# Fitting an antibody Fv to a bacterial GIY-YIG nuclease family protein

The chemical problem at this site was a mixed surface. On our target, a bacterial GIY-YIG nuclease family protein, greasy side chains lay among acids, arginines and exposed backbone. An antibody had to cover the nonpolar parts while accommodating groups that normally keep company with water.

The target sequence: MARAFYVYILASETRELYVGITNNLARRLVQHRDGTDPYRYVFRHATTRLVHVETAGEARDAIQREKQLKGWTRRRKLALIEETNPAWDDLTVAWRIL

The starting Fv: VH: QVQLVQSGAEVKKPGSSVKVSCKASGGSIRRFLISWVRQAPGQGLEWMGWILPLLGITNYAQKFQGRVIITADESSNTAYMELNSLKSEDTAVYYCAKNETEEDGGIFRLFLYHLEIWGQGTMVTVSS VL: DIVLTQTPLSLPVSLGDQASISCRSSQSLLASNGNTYLHWYLQKPGQSPKLLIYKVSNRASGVPDRFSGSGSGTDFTLKISRVEAEDLGVYFCSQFVQLFRATFGAGTKLELK

HC and LC mark the antibody's heavy and light chains, each numbered sequentially. Every structure here was a model, and every binding effect was predicted from it, not measured.

## HC Ile107Glu

With HC Ile107Glu, binding was predicted to weaken relative to the start, our initial working design. In CDR-H3, the isoleucine had rested against target Glu54, Asp61 and Arg65. The variant could not be placed reliably, but a carboxylate beside two acids was plausibly unwelcome.

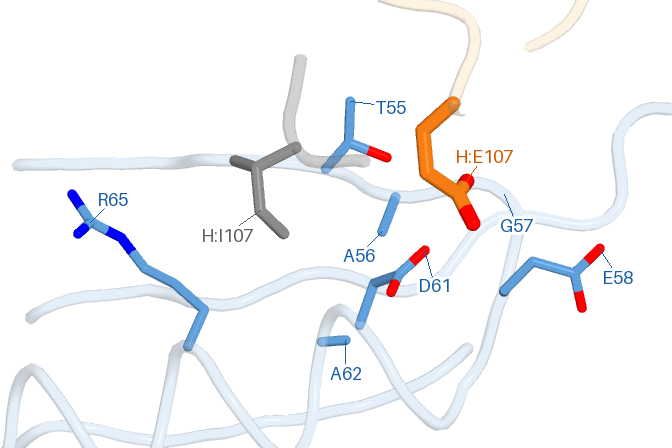
HC Ile107Glu laid onto the earlier pose near target Asp61 and Arg65, with the old side chain gray, the new orange and target residues blue. Only one of the repeated predictions is pictured each time, with dashes for its possible hydrogen bonds; the discussion ignores those that don't recur across predictions.

## HC Leu55His + HC Ile107Trp + LC Ala31Arg

HC Leu55His + HC Ile107Trp + LC Ala31Arg sent predicted binding down. HC Leu55 had touched target Tyr6 and Thr55, HC Ile107 the same charged patch, and LC Ala31 had grazed target Glu83. Added bulk or polarity may have hurt, but with an uncertain pose and three mutations, none could be singled out.

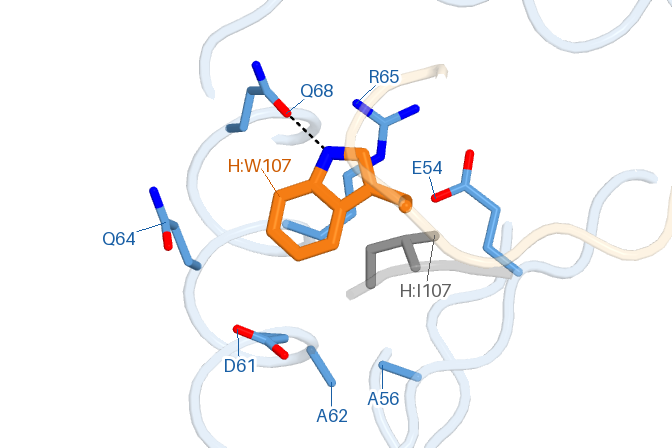
HC Ile107Trp near target Glu54, Asp61 and Arg65.

## HC Phe108Ile

The computed verdict on HC Phe108Ile was improved binding. Both residues made a backbone-to-backbone hydrogen bond with target Thr55, and a beta-branched side chain may have favored the extended shape that such pairing needs. Elsewhere, HC Leu52 gained contact with target Trp95, while HC Leu55 left target Thr55. This became the working design.

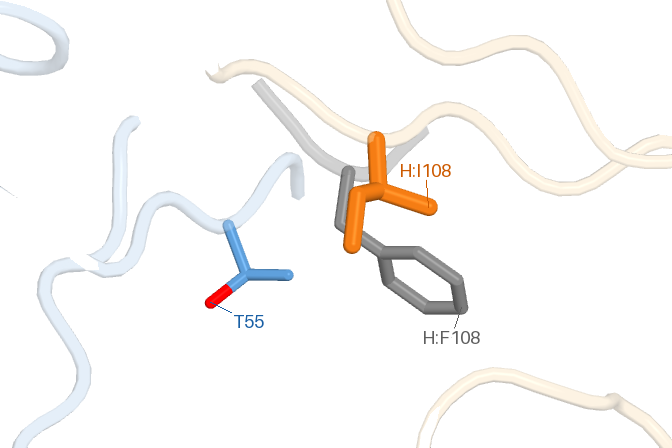
HC Phe108Ile beside target Thr55.

## HC Ile57Thr + LC Gln98Arg + LC Leu99Asp

HC Ile57Thr + LC Gln98Arg + LC Leu99Asp gave what was probably a better binder, by prediction. In CDR-H2, HC Ile57 had leaned on target Trp95 and Ile97; threonine hydrogen-bonded to the Trp95 backbone and touched Arg96. In CDR-L3, position 98 still only brushed target Ala87 and Asp89. LC Asp99 lost the leucine's contact with target Asn85 and kept its backbone hydrogen bond to Asp89, despite the like charges.

Elsewhere, the variant gained three packing contacts and lost two hydrogen bonds. Credit could not be divided, and all three mutations went forward.

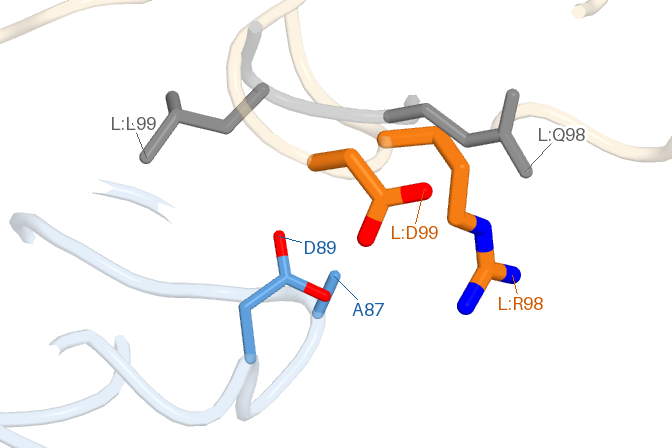
LC Leu99Asp + LC Gln98Arg near target Ala87 and Asp89, with the old binder laid onto the new pose.

## HC Arg109Phe

We assessed HC Arg109Phe, and in the model it fell far short of the working design. The arginine had lain against target Glu54 and Leu80 and formed a salt bridge with Glu83, despite nearby Arg65. No dependable pose emerged for phenylalanine, but losing a positive charge between two acids was a likely cause.

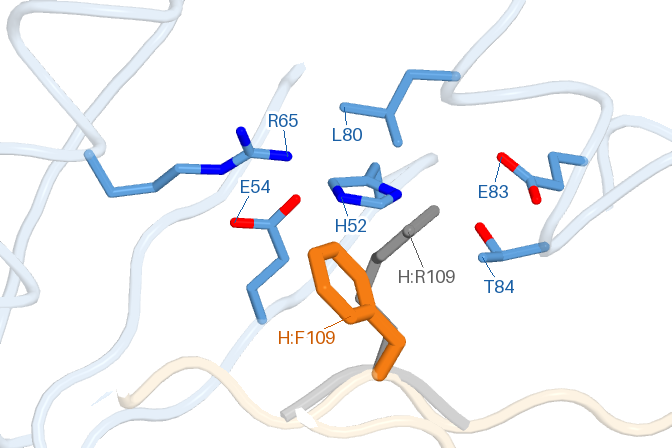
HC Arg109Phe among target Glu54, Arg65, Leu80 and Glu83.

## LC Ala31Tyr

When we introduced LC Ala31Tyr, we saw tighter predicted binding. In CDR-L1, alanine had reached only target Pro86, whereas tyrosine covered Ala87 too. Aromatic rings sit well against proline, which may explain the gain, even though HC Leu54 lost touch with target Tyr6. We carried the tyrosine forward.

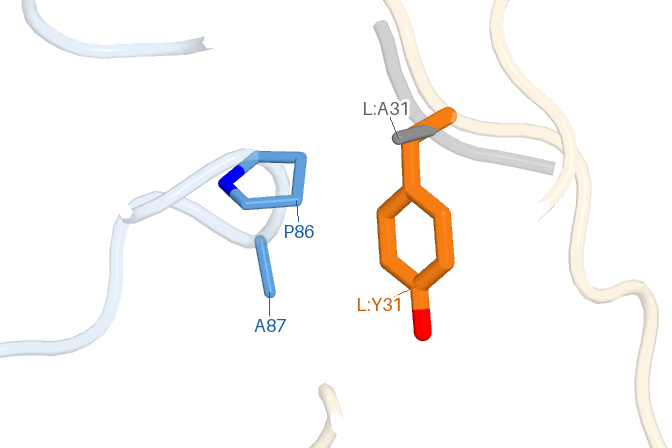
LC Ala31Tyr beside target Pro86 and Ala87.

## HC Leu55Phe

With HC Leu55Phe, binding was expected to stay about the same. Leucine already contacted target Tyr6, Trp95 and Ile97, and the ring added Leu25. Apparently either residue served this nonpolar patch, and the working design kept leucine.

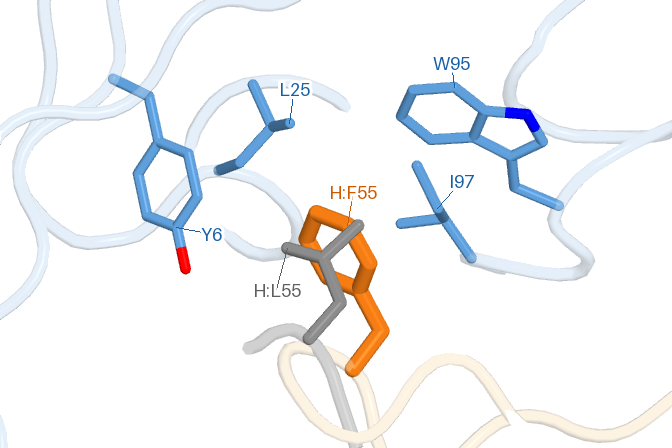
HC Leu55Phe among target Tyr6, Leu25, Trp95 and Ile97.

## HC Tyr113Phe

HC Tyr113Phe left predicted binding flat. This CDR-H3 tyrosine had only skimmed target Glu83; phenylalanine settled against Glu83, Thr84 and Pro86. The hydroxyl seemed dispensable, but the extra contacts brought no clear benefit, so tyrosine stayed.

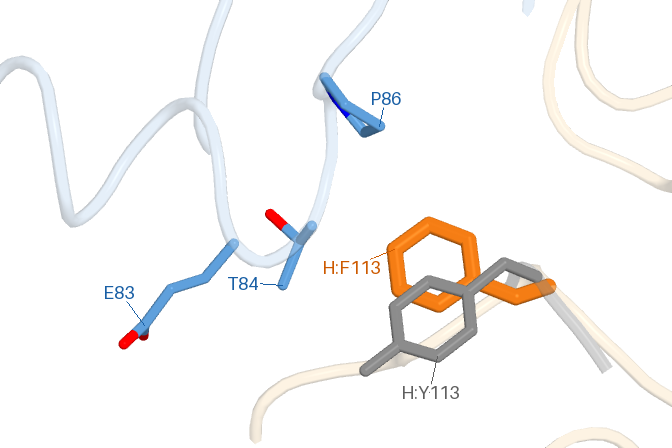
HC Tyr113Phe near target Glu83, Thr84 and Pro86.

## HC Asn99Thr

The modelled verdict on HC Asn99Thr was reduced binding. Neither residue held a lasting contact with the target. However, HC Glu102 now approached target Glu83, so a change at the base of CDR-H3 may have shifted the loop and brought two acids together. We retained asparagine.

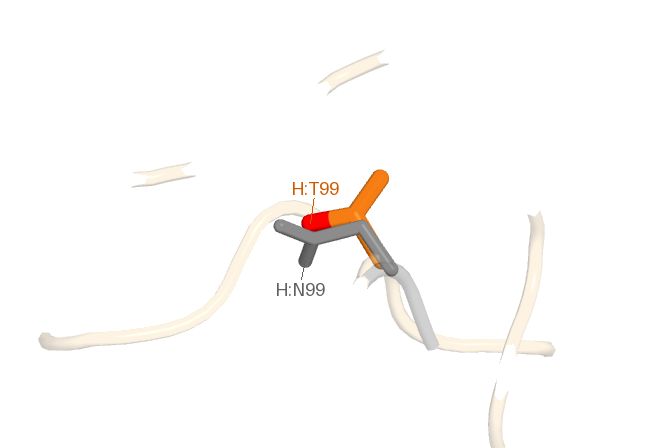
HC Asn99Thr, with no target residue close enough to draw.

## HC Trp50Phe

HC Trp50Phe was probably a worse binder, according to the calculation. Both rings met target Trp95, so the contacts alone did not explain it. Perhaps the broader indole covered that residue more fully, and it remained in the working design.

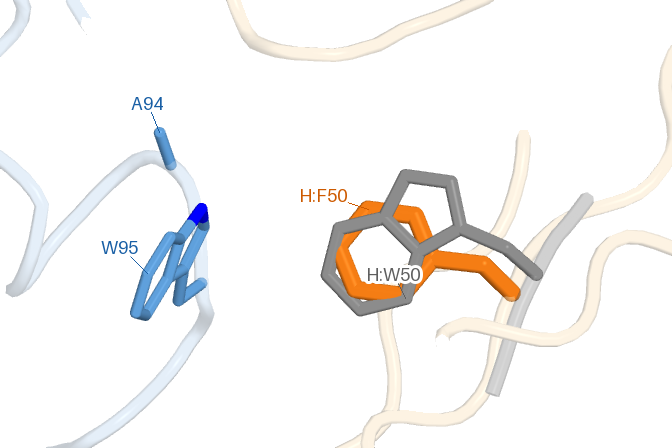
HC Trp50Phe beside target Ala94 and Trp95.

## LC Ser32Gly

Assessed next, LC Ser32Gly was predicted to perform like the working design. Serine had hydrogen-bonded to target Glu82, which glycine scarcely reached. That bond may have been worth little more than the bonds to water it replaced. Serine stayed.

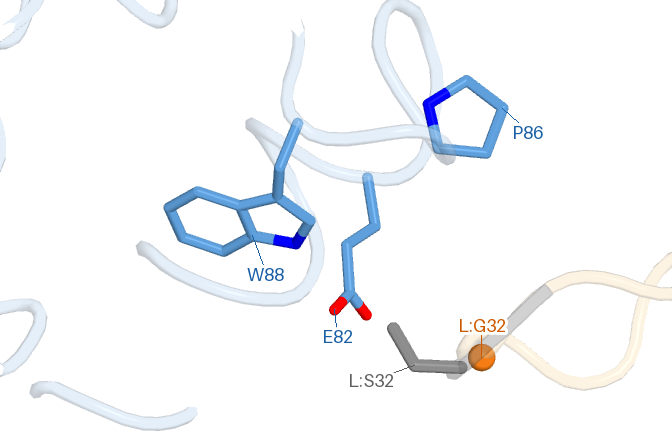
LC Ser32Gly near target Glu82.

## LC Phe100Arg

When we introduced LC Phe100Arg, the model showed looser binding. Phenylalanine had nestled among target Asn85, Asp89, Leu91, Ala94 and Trp95. Arginine gained a hydrogen bond to Asn85 and a salt bridge with Asp89, but let go of Leu91 and Trp95, while LC Asp99 lost its backbone bond. The new polar contacts apparently could not repay those losses, and we kept the ring.

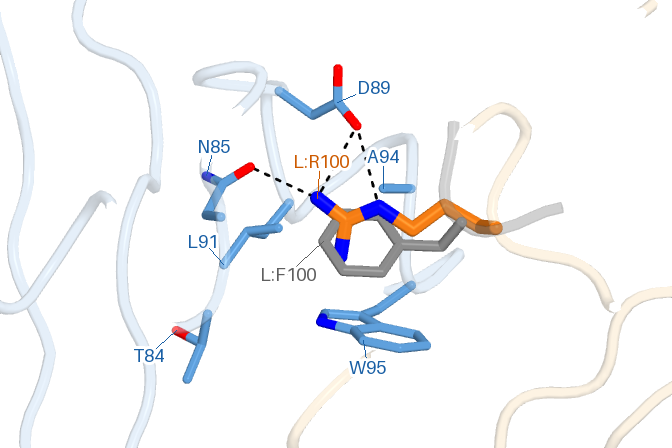
LC Phe100Arg among target Asn85, Asp89, Leu91 and Trp95.

## LC Asp99Ser

With LC Asp99Ser, computed binding held about level. Serine removed the like-charge pairing with target Asp89 and preserved the backbone hydrogen bond, suggesting that the charge mattered little either way. Aspartate remained.

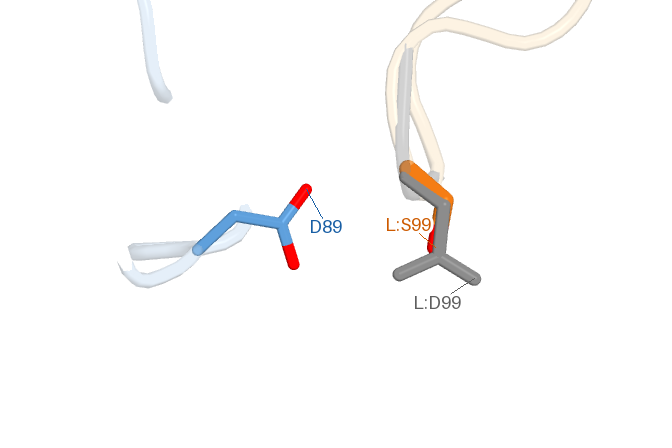
LC Asp99Ser beside target Asp89.

## HC Thr57Leu + HC Ile108Val + LC Tyr31Phe

HC Thr57Leu + HC Ile108Val + LC Tyr31Phe drove predicted binding far down. HC Leu57 traded the hydrogen bond to target Trp95 for packing on Trp95 and Ile97, while HC Leu55 lost Ile97. HC Val108 and LC Phe31 kept their predecessors' contacts, and HC Glu102 neared target Glu83. The lost bond was a suspect, though never tested alone. We adopted none of these mutations.

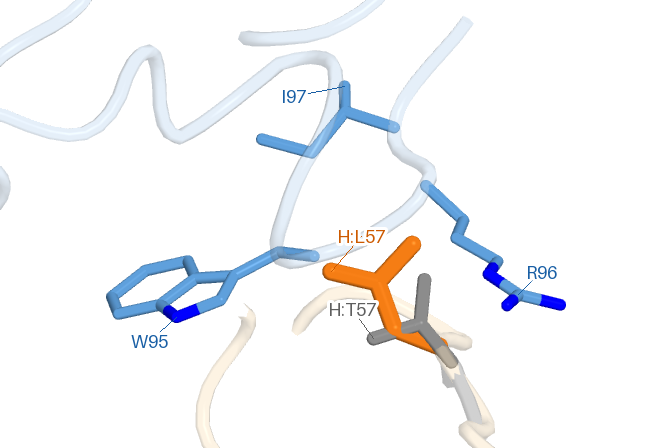
HC Thr57Leu near target Trp95, Arg96 and Ile97.

## HC Leu110His

The predicted verdict on HC Leu110His was reduced binding. Both residues made only glancing contact with target Thr84, leaving the loss unexplained. Leucine may have supported the shape of CDR-H3, and it stayed.

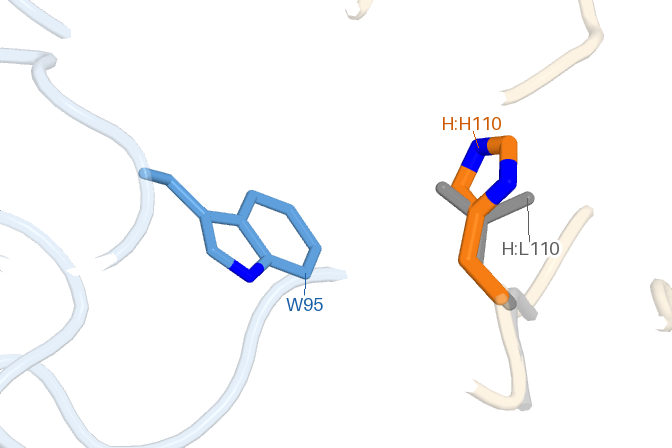
HC Leu110His near target Trp95.

## HC Trp50Phe + LC Tyr31Ala + LC Phe100Tyr

HC Trp50Phe + LC Tyr31Ala + LC Phe100Tyr probably made a worse binder, the model said. HC Phe50 hardly reached target Trp95, and LC Ala31 gave up target Ala87. LC Tyr100 preserved the ring's nonpolar contacts and hydrogen-bonded to target Asn85. Earlier variants had favored both HC Trp50 and LC Tyr31, so LC Tyr100 was not necessarily at fault. The working design stood.

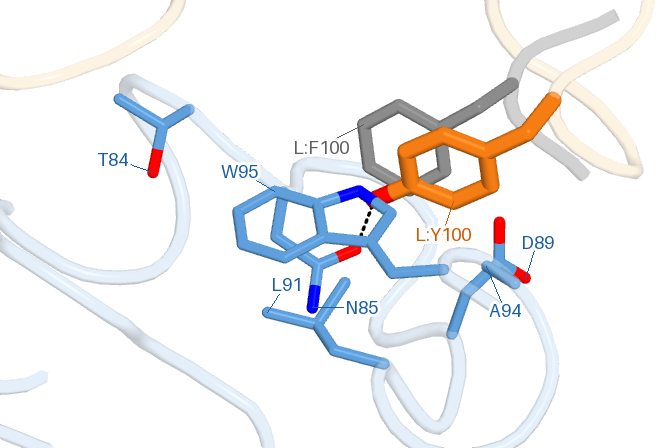
LC Phe100Tyr among target Asn85, Asp89, Leu91 and Trp95.

## What this target wanted

The best design carried HC Ile57Thr + HC Phe108Ile + LC Ala31Tyr + LC Gln98Arg + LC Leu99Asp. It had a confidently modelled interface and was predicted to bind far better than the start.

Its sequence: VH: QVQLVQSGAEVKKPGSSVKVSCKASGGSIRRFLISWVRQAPGQGLEWMGWILPLLGTTNYAQKFQGRVIITADESSNTAYMELNSLKSEDTAVYYCAKNETEEDGGIIRLFLYHLEIWGQGTMVTVSS VL: DIVLTQTPLSLPVSLGDQASISCRSSQSLLYSNGNTYLHWYLQKPGQSPKLLIYKVSNRASGVPDRFSGSGSGTDFTLKISRVEAEDLGVYFCSQFVRDFRATFGAGTKLELK

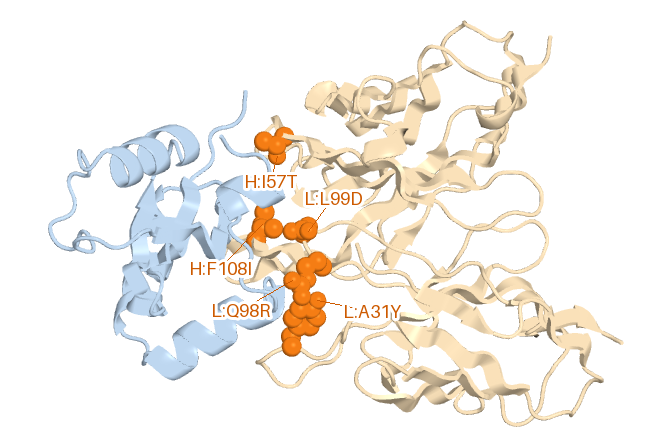
The final complex, with the target pale blue, the binder pale orange and side chains that differ from the start as orange spheres.

The predictions favored nonpolar cover around target Trp95: tryptophan at HC 50, leucine or phenylalanine at HC 55, and an aromatic ring at LC 100. They also favored tyrosine at LC 31, over target Pro86 and Ala87.

In CDR-H3, they preferred arginine at 109 to meet target Glu83, isoleucine at 108 with its backbone paired to target Thr55, and isoleucine at 107. Threonine at HC 57, bonded to the target Trp95 backbone, looked worth keeping, although that evidence came only from combined mutations.

The changes to avoid, by these predictions, were an acid at HC 107, trading away the charge at HC 109 or the ring at LC 100, and shrinking HC Trp50. HC Asn99 and HC Leu110 were also better left alone, however little of the target they touched.